# Mutating a minibinder against a ribbon-helix-helix antitoxin

A leucine on the target's strand offers a binder two things: a backbone to hydrogen-bond with and a hydrophobic side chain to cover. The target is a ribbon-helix-helix antitoxin protein from Eubacteriales, and the binder has 63 residues.

Target sequence: MKQENSMGANSIKRLTVNLDDYVIKIAEEKAKVMFKGNVDNYIHWLISSNNKQQVKKVVKDMEKKLEEKKPAAIPNTSKTAMYNNVCDFCKQPIYQGEEICKAEGYENYIHRKCCKKD

Starting binder: SSIRSFTFEIEIDEDNGEDAIDLIIDAIEYLFEEAEGDDAEGSPRARRNRRQNIESAKELIRS

Predicted complex (target, then binder):
Amino acid sequence: MKQENSMGANSIKRLTVNLDDYVIKIAEEKAKVMFKGNVDNYIHWLISSNNKQQVKKVVKDMEKKLEEKKPAAIPNTSKTAMYNNVCDFCKQPIYQGEEICKAEGYENYIHRKCCKKD
Amino acid sequence: SSIRSFTFEIEIDEDNGEDAIDLIIDAIEYLFEEAEGDDAEGSPRARRNRRQNIESAKELIRS
């Protein structure tokens, strides 16, 4: 059965957003917090929200919760990764050249960025 | 100087389409605010990129 939209109230439009690399890099970091690094899902969620204040609060609260979950770094354990590996905190790759450290509760080195900030 | 394109299907309610577009513009502004920091206007390139995306969203009202 076709549903008739009286008054022609709803239409579907296509929007194309063209983002420069600098915006994409930040969006990828945000997407890691709640979208497993899926930039498309993050940007879609953000643009589809109908409340700007709520979107900012939700993103800020998620970043705060992630920071609270980060383990404390063990002092004097920071070093540069010599090999590719996987971070046990975020489950994302550690690439050669990234800063890594030991952290409370983790037997293997994890990203320095996955440890609490000073 | 890479550009990535993202395409969305947006449902627009004619009764409140302008409000829906304003929310989309706010979300685009939020993306650029986060990339530029709290108080940066950004470079001329960044301002042009932001403006182009906002105009694209405004075109949804016209079509």

The binder's strand pairs with the target's, including that leucine, Leu15, and two binder helices lie against neighboring surfaces. All structures and binding effects here are computed predictions, not measurements. Each trial mutates the baseline, the best binder so far.

## Trial 1: Ser56 to His, Leu60 to Gly

In the binder's second helix, Ser56 grazes target Leu15 and Thr16, while Leu60 rests against target Lys13 and Leu15. When you put both mutations in, predicted affinity falls sharply, and the baseline stays. No reliable complex emerges. Histidine may crowd the target strand, or glycine may loosen the helix.

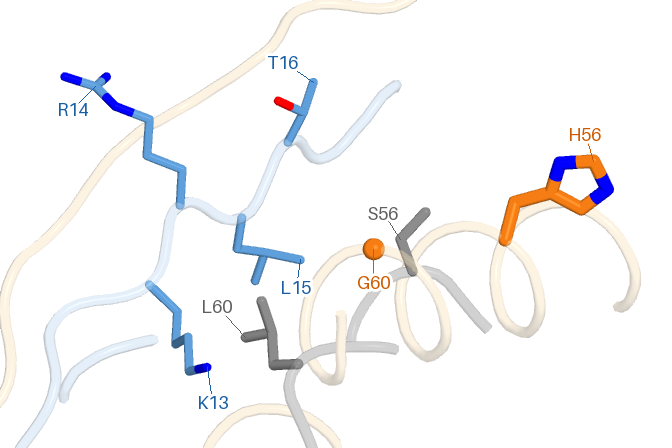
Ser56 to His and Leu60 to Gly near target Lys13 to Thr16, with old side chains gray, new ones orange and target residues blue. Only one of the repeated predictions is pictured each time, with dashes for its possible hydrogen bonds; the text follows the consensus of the predictions, so the two can differ.

## Trial 2: Asp26 to Tyr, Leu60 to Lys

Asp26, in the binder's first helix, has no lasting target contact, and Leu60 again starts against target Lys13 and Leu15. All told, the variant is predicted to bind much more weakly and is dropped. Its placement is uncertain. Lys60 might repel target Lys13, though the tyrosine could also be responsible.

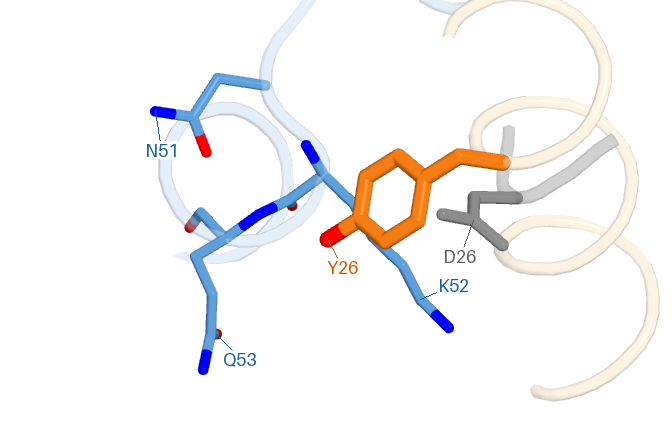
Asp26 to Tyr near target Asn51, Lys52 and Gln53.

## Trial 3: Ser2 to Asn, Asn49 to Leu

Binder Ser2 pairs its backbone with target Asp21, and Asn49, in the second helix, hydrogen-bonds to the backbone of target Asn18 and Asp20. With these mutations, predicted binding comes out stronger, making this the baseline. Asn2 adds a hydrogen bond to Asp21, and Leu49 nestles against Asn18 and Asp20. Either the added bond or the nonpolar packing could explain the gain.

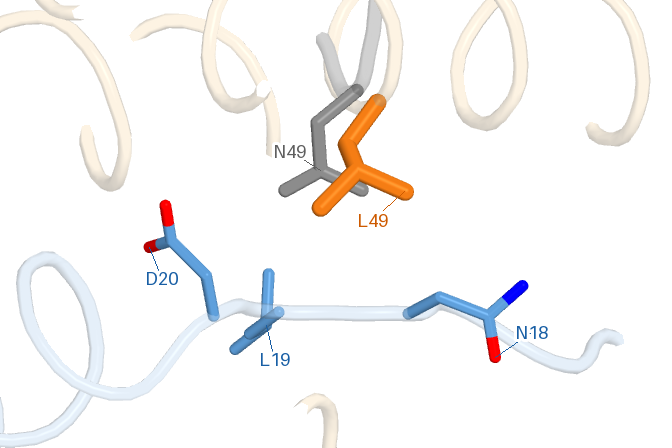
Asn49 to Leu beside target Asn18, Leu19 and Asp20.

## Trial 4: Glu34 to Phe

Glu34, in the binder's first helix, forms a salt bridge with target Lys30 but sits near the like-charged target Glu63. When you put phenylalanine here, predicted affinity rises, and the mutation is kept. The ring lies against target Ile26. Covering this hydrophobic side chain and removing the repulsion probably outweigh the lost salt bridge.

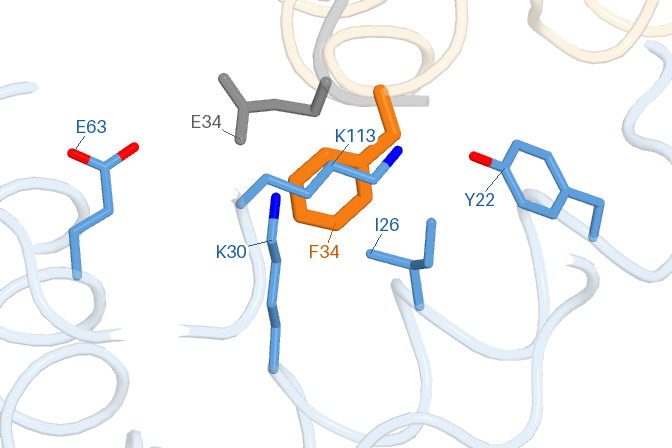
Glu34 to Phe among target Ile26, Lys30 and Glu63.

## Trial 5: Phe8 to Trp, Leu23 to Asp

Phe8, on the binder's strand, contacts target Val17, Ile43, His44 and Ile47. Leu23, in the first helix, touches target Asn50 and Lys52. Overall, the variant is predicted to bind about as well, so the baseline stands. Trp8 adds a hydrogen bond to target Asp40, and Asp23 forms a salt bridge with Lys52. Binder Arg4 loses its salt bridge to Asp40, so gains and losses may cancel.

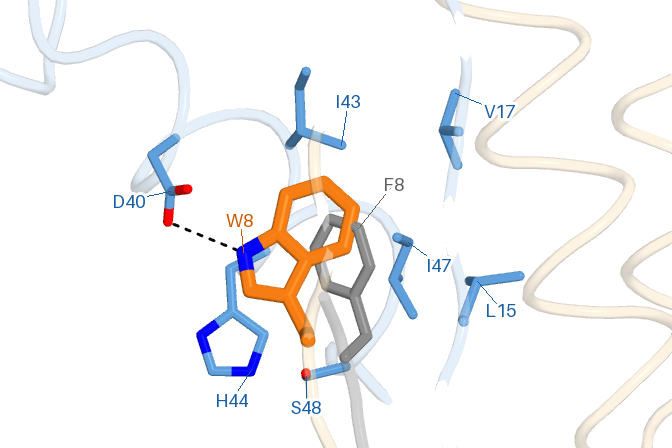
Phe8 to Trp near target Val17, Asp40, Ile43, His44 and Ile47.

## Trial 6: Leu49 to Met

Binder Leu49 lies across target Asn18, Leu19 and Asp20. With methionine, predicted binding comes out weaker, and leucine stays. Met49 touches the same residues, so its contacts do not explain the drop. Its more flexible chain may cost more to hold still.

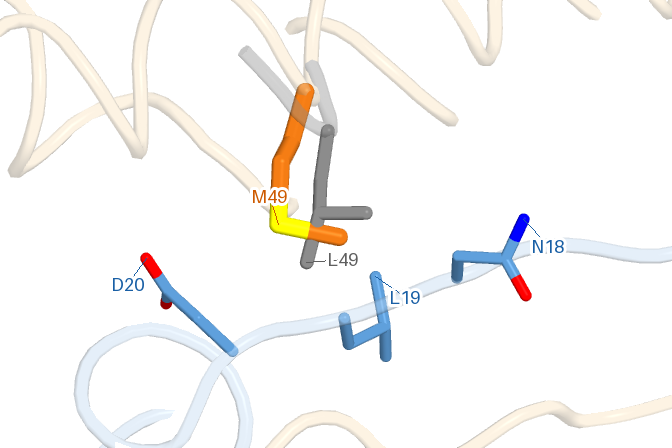
Leu49 to Met against target Asn18, Leu19 and Asp20.

## Trial 7: Leu49 to His, Asn53 to Trp

One helical turn from binder Leu49 and its contact with target Asn18 to Asp20, Asn53 touches target Val17 and hydrogen-bonds to the target's Asn18 backbone. When you put both rings in, predicted affinity plunges, and neither is kept. The complex cannot be modelled reliably. The rings may be too bulky this close to the target strand.

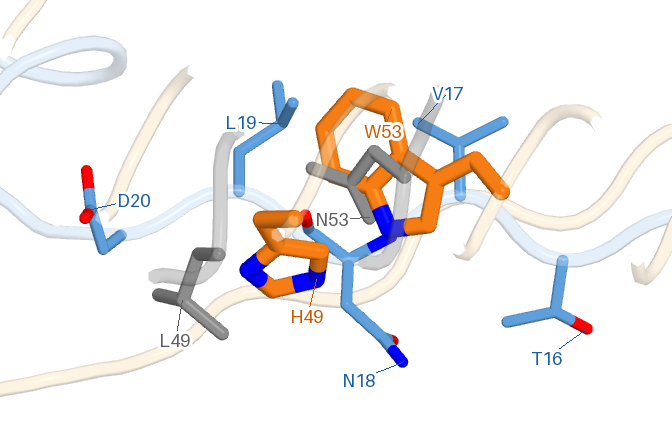
Leu49 to His and Asn53 to Trp along target Thr16 to Asp20.

## Trial 8: Glu9 to Leu, Leu31 to Tyr

Glu9, on the binder's strand, brushes target Ile12 and Lys13. Leu31, in the first helix, meets target Ile43, Leu46 and Ile47. Taken together, the variant is predicted to bind far more weakly and is discarded. No dependable arrangement appears. Tyrosine may be too large and polar for this hydrophobic patch, although Leu9 could contribute.

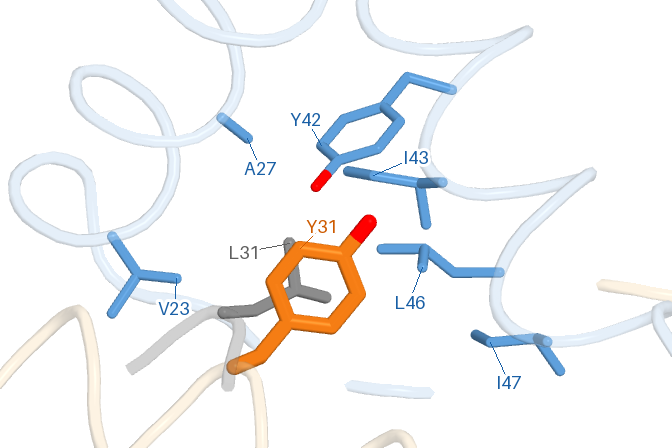
Leu31 to Tyr near target Ile43, Leu46 and Ile47.

## Trial 9: Asp13 to Pro, Leu31 to Val

Asp13, ending the binder's strand, skims target Ala9 and Asn10, while Leu31 occupies the same hydrophobic patch. With this pair, predicted binding comes out weaker, leaving the baseline unchanged. Val31 reaches target Leu19, Ile43 and Leu46 but not Ile47, and Pro13 just grazes Asn10. Valine may underfill the space, or proline may strain the strand.

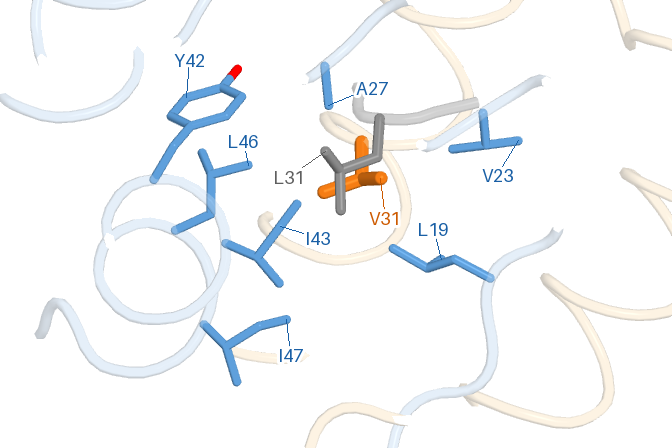
Leu31 to Val among target Leu19, Ile43, Leu46 and Ile47.

## Trial 10: Ser43 to Thr, Leu60 to Ala

Ser43, in a binder loop, hydrogen-bonds to target Asp20, and Leu60 covers target Lys13 and Leu15. When you put these mutations in, predicted affinity holds, and the baseline is retained. Thr43 loses the bond, and Ala60 only skims the target strand. Neither contact seems essential, so lost leucine bulk alone probably does not explain trials 1 and 2.

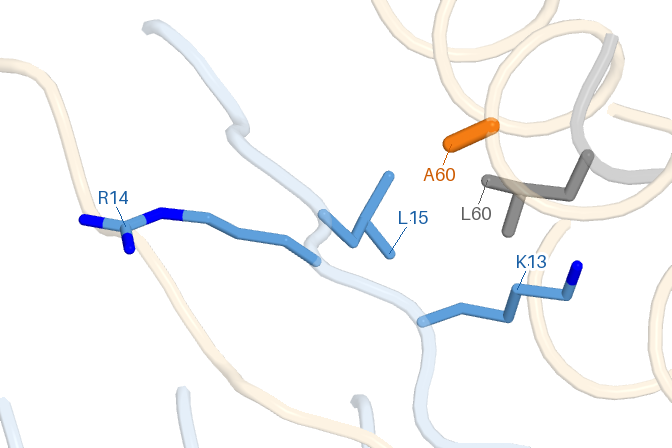
Leu60 to Ala beside target Lys13, Arg14 and Leu15.

## Trial 11: Leu23 to Arg, Asp39 to Arg

Binder Leu23 touches target Asn50 and Lys52, whereas Asp39, in a loop, has no regular target partner. All told, the variant is predicted to bind more strongly and becomes the baseline. Arg23 hydrogen-bonds to Asn50 and the backbone of target Ser49, while Arg39 stays unengaged. A long hydrogen-bond donor plausibly suits this polar loop, but the two effects cannot be separated.

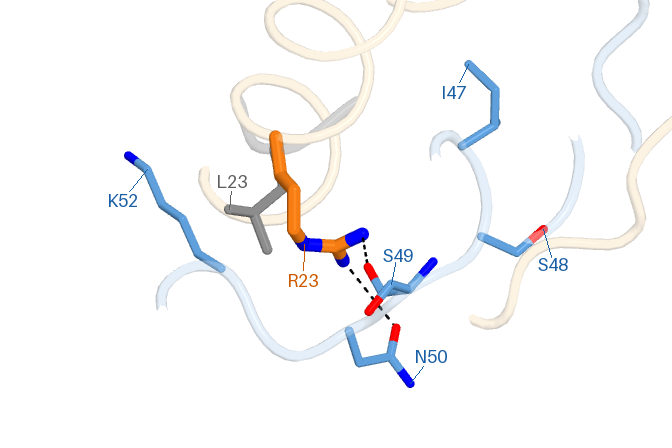
Leu23 to Arg near target Ser49, Asn50 and Lys52.

## Trial 12: Glu11 to Pro, Ile12 to Ala

On the binder's strand, Glu11 hydrogen-bonds to target Asn10, while Ile12 pairs with the target's Ser11 backbone and touches target Lys13. With both replaced, predicted binding comes out much weaker, so the baseline stays. Both positions disengage, and binder Glu14 loses its backbone bond to target Ala9. This end of the sheet probably frays, since proline fits strands poorly and alanine favors them less than isoleucine.

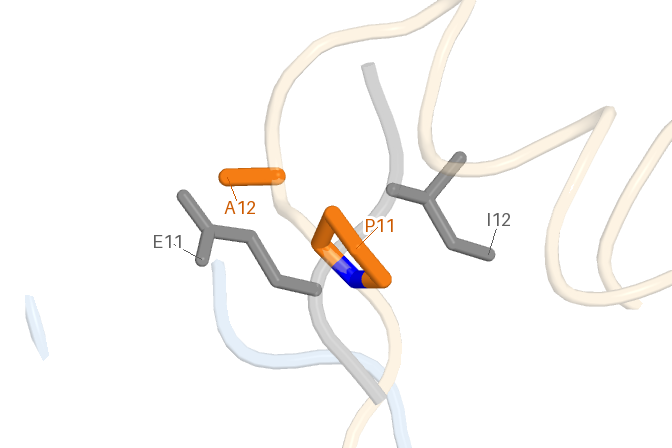
Glu11 to Pro and Ile12 to Ala, with no target residue near enough to draw.

## Trial 13: Ile10 to Leu, Gly17 to Leu

Binder Ile10 pairs with the target's Lys13 backbone and touches target Leu15. Gly17, in the first helix, makes no persistent target contact. When you put leucine at both positions, predicted affinity rises, and both are carried forward. Leu10 keeps the old contacts and also reaches target Ile47, while Leu17 remains off the interface. Better hydrophobic filling, a steadier helix, or both may be responsible.

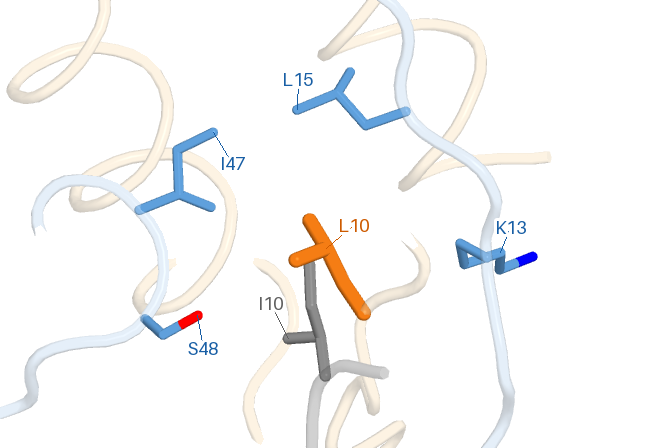
Ile10 to Leu beside target Lys13, Leu15 and Ile47.

## Trial 14: Asn2 to His, Glu11 to Tyr

Binder Asn2 pairs with the target's Asp21 backbone, and Glu11 hydrogen-bonds to target Asn10 and touches target Ile12. On balance, the variant is predicted to bind more weakly and is set aside. His2 adds contact with Asp21, but Tyr11 retains only Ile12. Losing Asn10, as in trial 12, may be the cost.

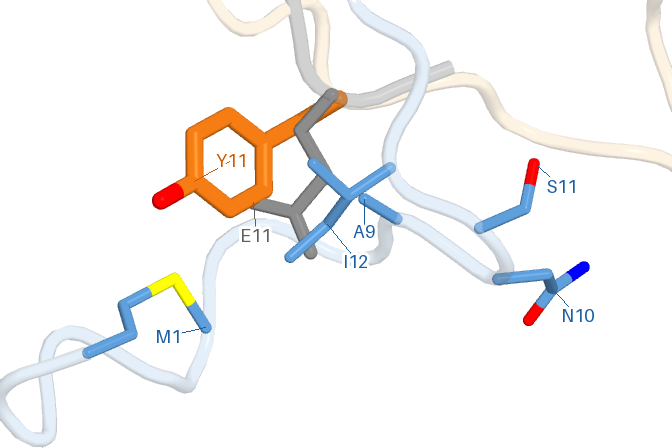
Glu11 to Tyr near target Asn10, Ser11 and Ile12.

## Trial 15: Ala27 to Asp

Ala27, in the binder's first helix, sits against target Leu46 and Ile47. With aspartate, predicted binding comes out far weaker, and alanine stays. Asp27 gains a salt bridge to target Lys52 but loses Leu46, and binder Leu10 leaves Ile47. Pressing a charge against hydrophobic side chains likely costs more than the salt bridge returns.

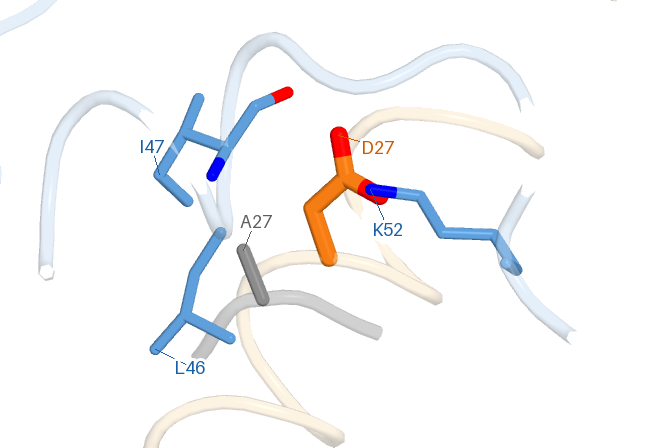
Ala27 to Asp near target Leu46, Ile47 and Lys52.

## Trial 16: Asp15 to Tyr, Asn53 to Asp

Asp15, in a binder loop, brushes target Ala9. Binder Asn53 touches target Val17 and hydrogen-bonds to the target's Asn18 backbone. When you put these mutations in, predicted affinity drops steeply, and the baseline stands. No trustworthy complex results. Like tryptophan in trial 7, aspartate lacks the side-chain amide that bond may require, though neither was tested alone.

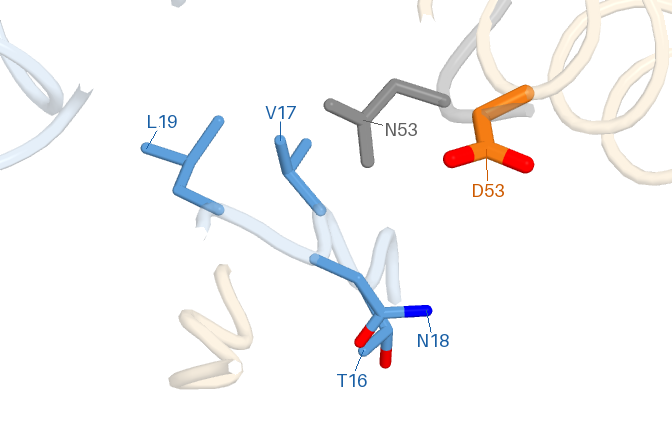
Asn53 to Asp beside target Val17 and Asn18.

## Trial 17: Ala57 to Arg

Ala57, in the binder's second helix, lightly touches target Leu15. All told, the arginine variant is predicted to bind much more weakly and is not kept. Its position on the target is unresolved. A long, charged side chain probably has no room between this helix and the target strand.

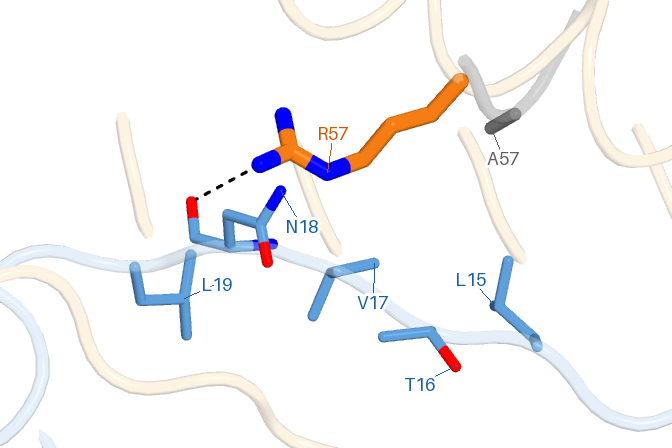
Ala57 to Arg near target Leu15, Thr16 and Val17.

## The final design

The best design comes from trial 13 and is predicted to bind far more strongly than the start, with a confidently modelled interface. It carries Ser2 to Asn, Ile10 to Leu, Gly17 to Leu, Leu23 to Arg, Glu34 to Phe, Asp39 to Arg and Asn49 to Leu.

Final binder: SNIRSFTFELEIDEDNLEDAIDRIIDAIEYLFEFAEGDRAEGSPRARRLRRQNIESAKELIRS

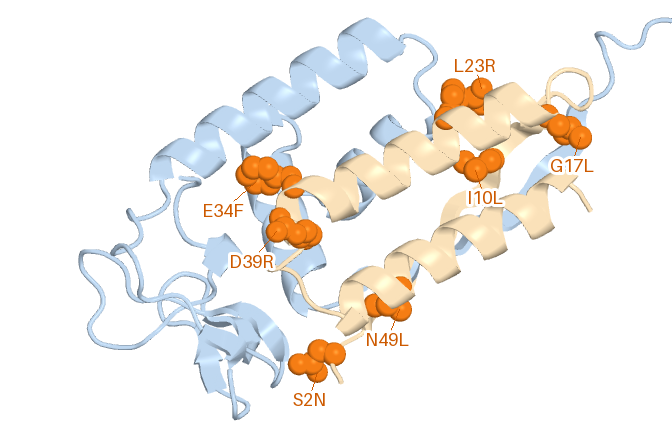
The whole final complex, target pale blue and binder pale orange, with mutated side chains as orange spheres.

## What this target wants

The predictions favor an unbroken binder strand, paired with target Ala9 through Asp21. Its Phe6, Phe8 and Leu10 cover a hydrophobic surface that includes target Leu15, Leu19, Ile43 and Ile47, while Glu11 supplies a polar partner for target Asn10.

In the binder's first helix, they favor a small nonpolar residue at 27, leucine at 31 and phenylalanine at 34, near target Ile26. Support for Arg23 is less firm: it arrived with another mutation, and its contacts do not persist in the final model. In the second helix, they favor leucine at 49, asparagine at 53 and a small side chain at 57, while 60 appears to tolerate alanine.

The predictions argue against proline in the pairing strand, bulky side chains where the second helix meets the target strand, and charge against target Leu46 and Ile47, even when it brings a salt bridge.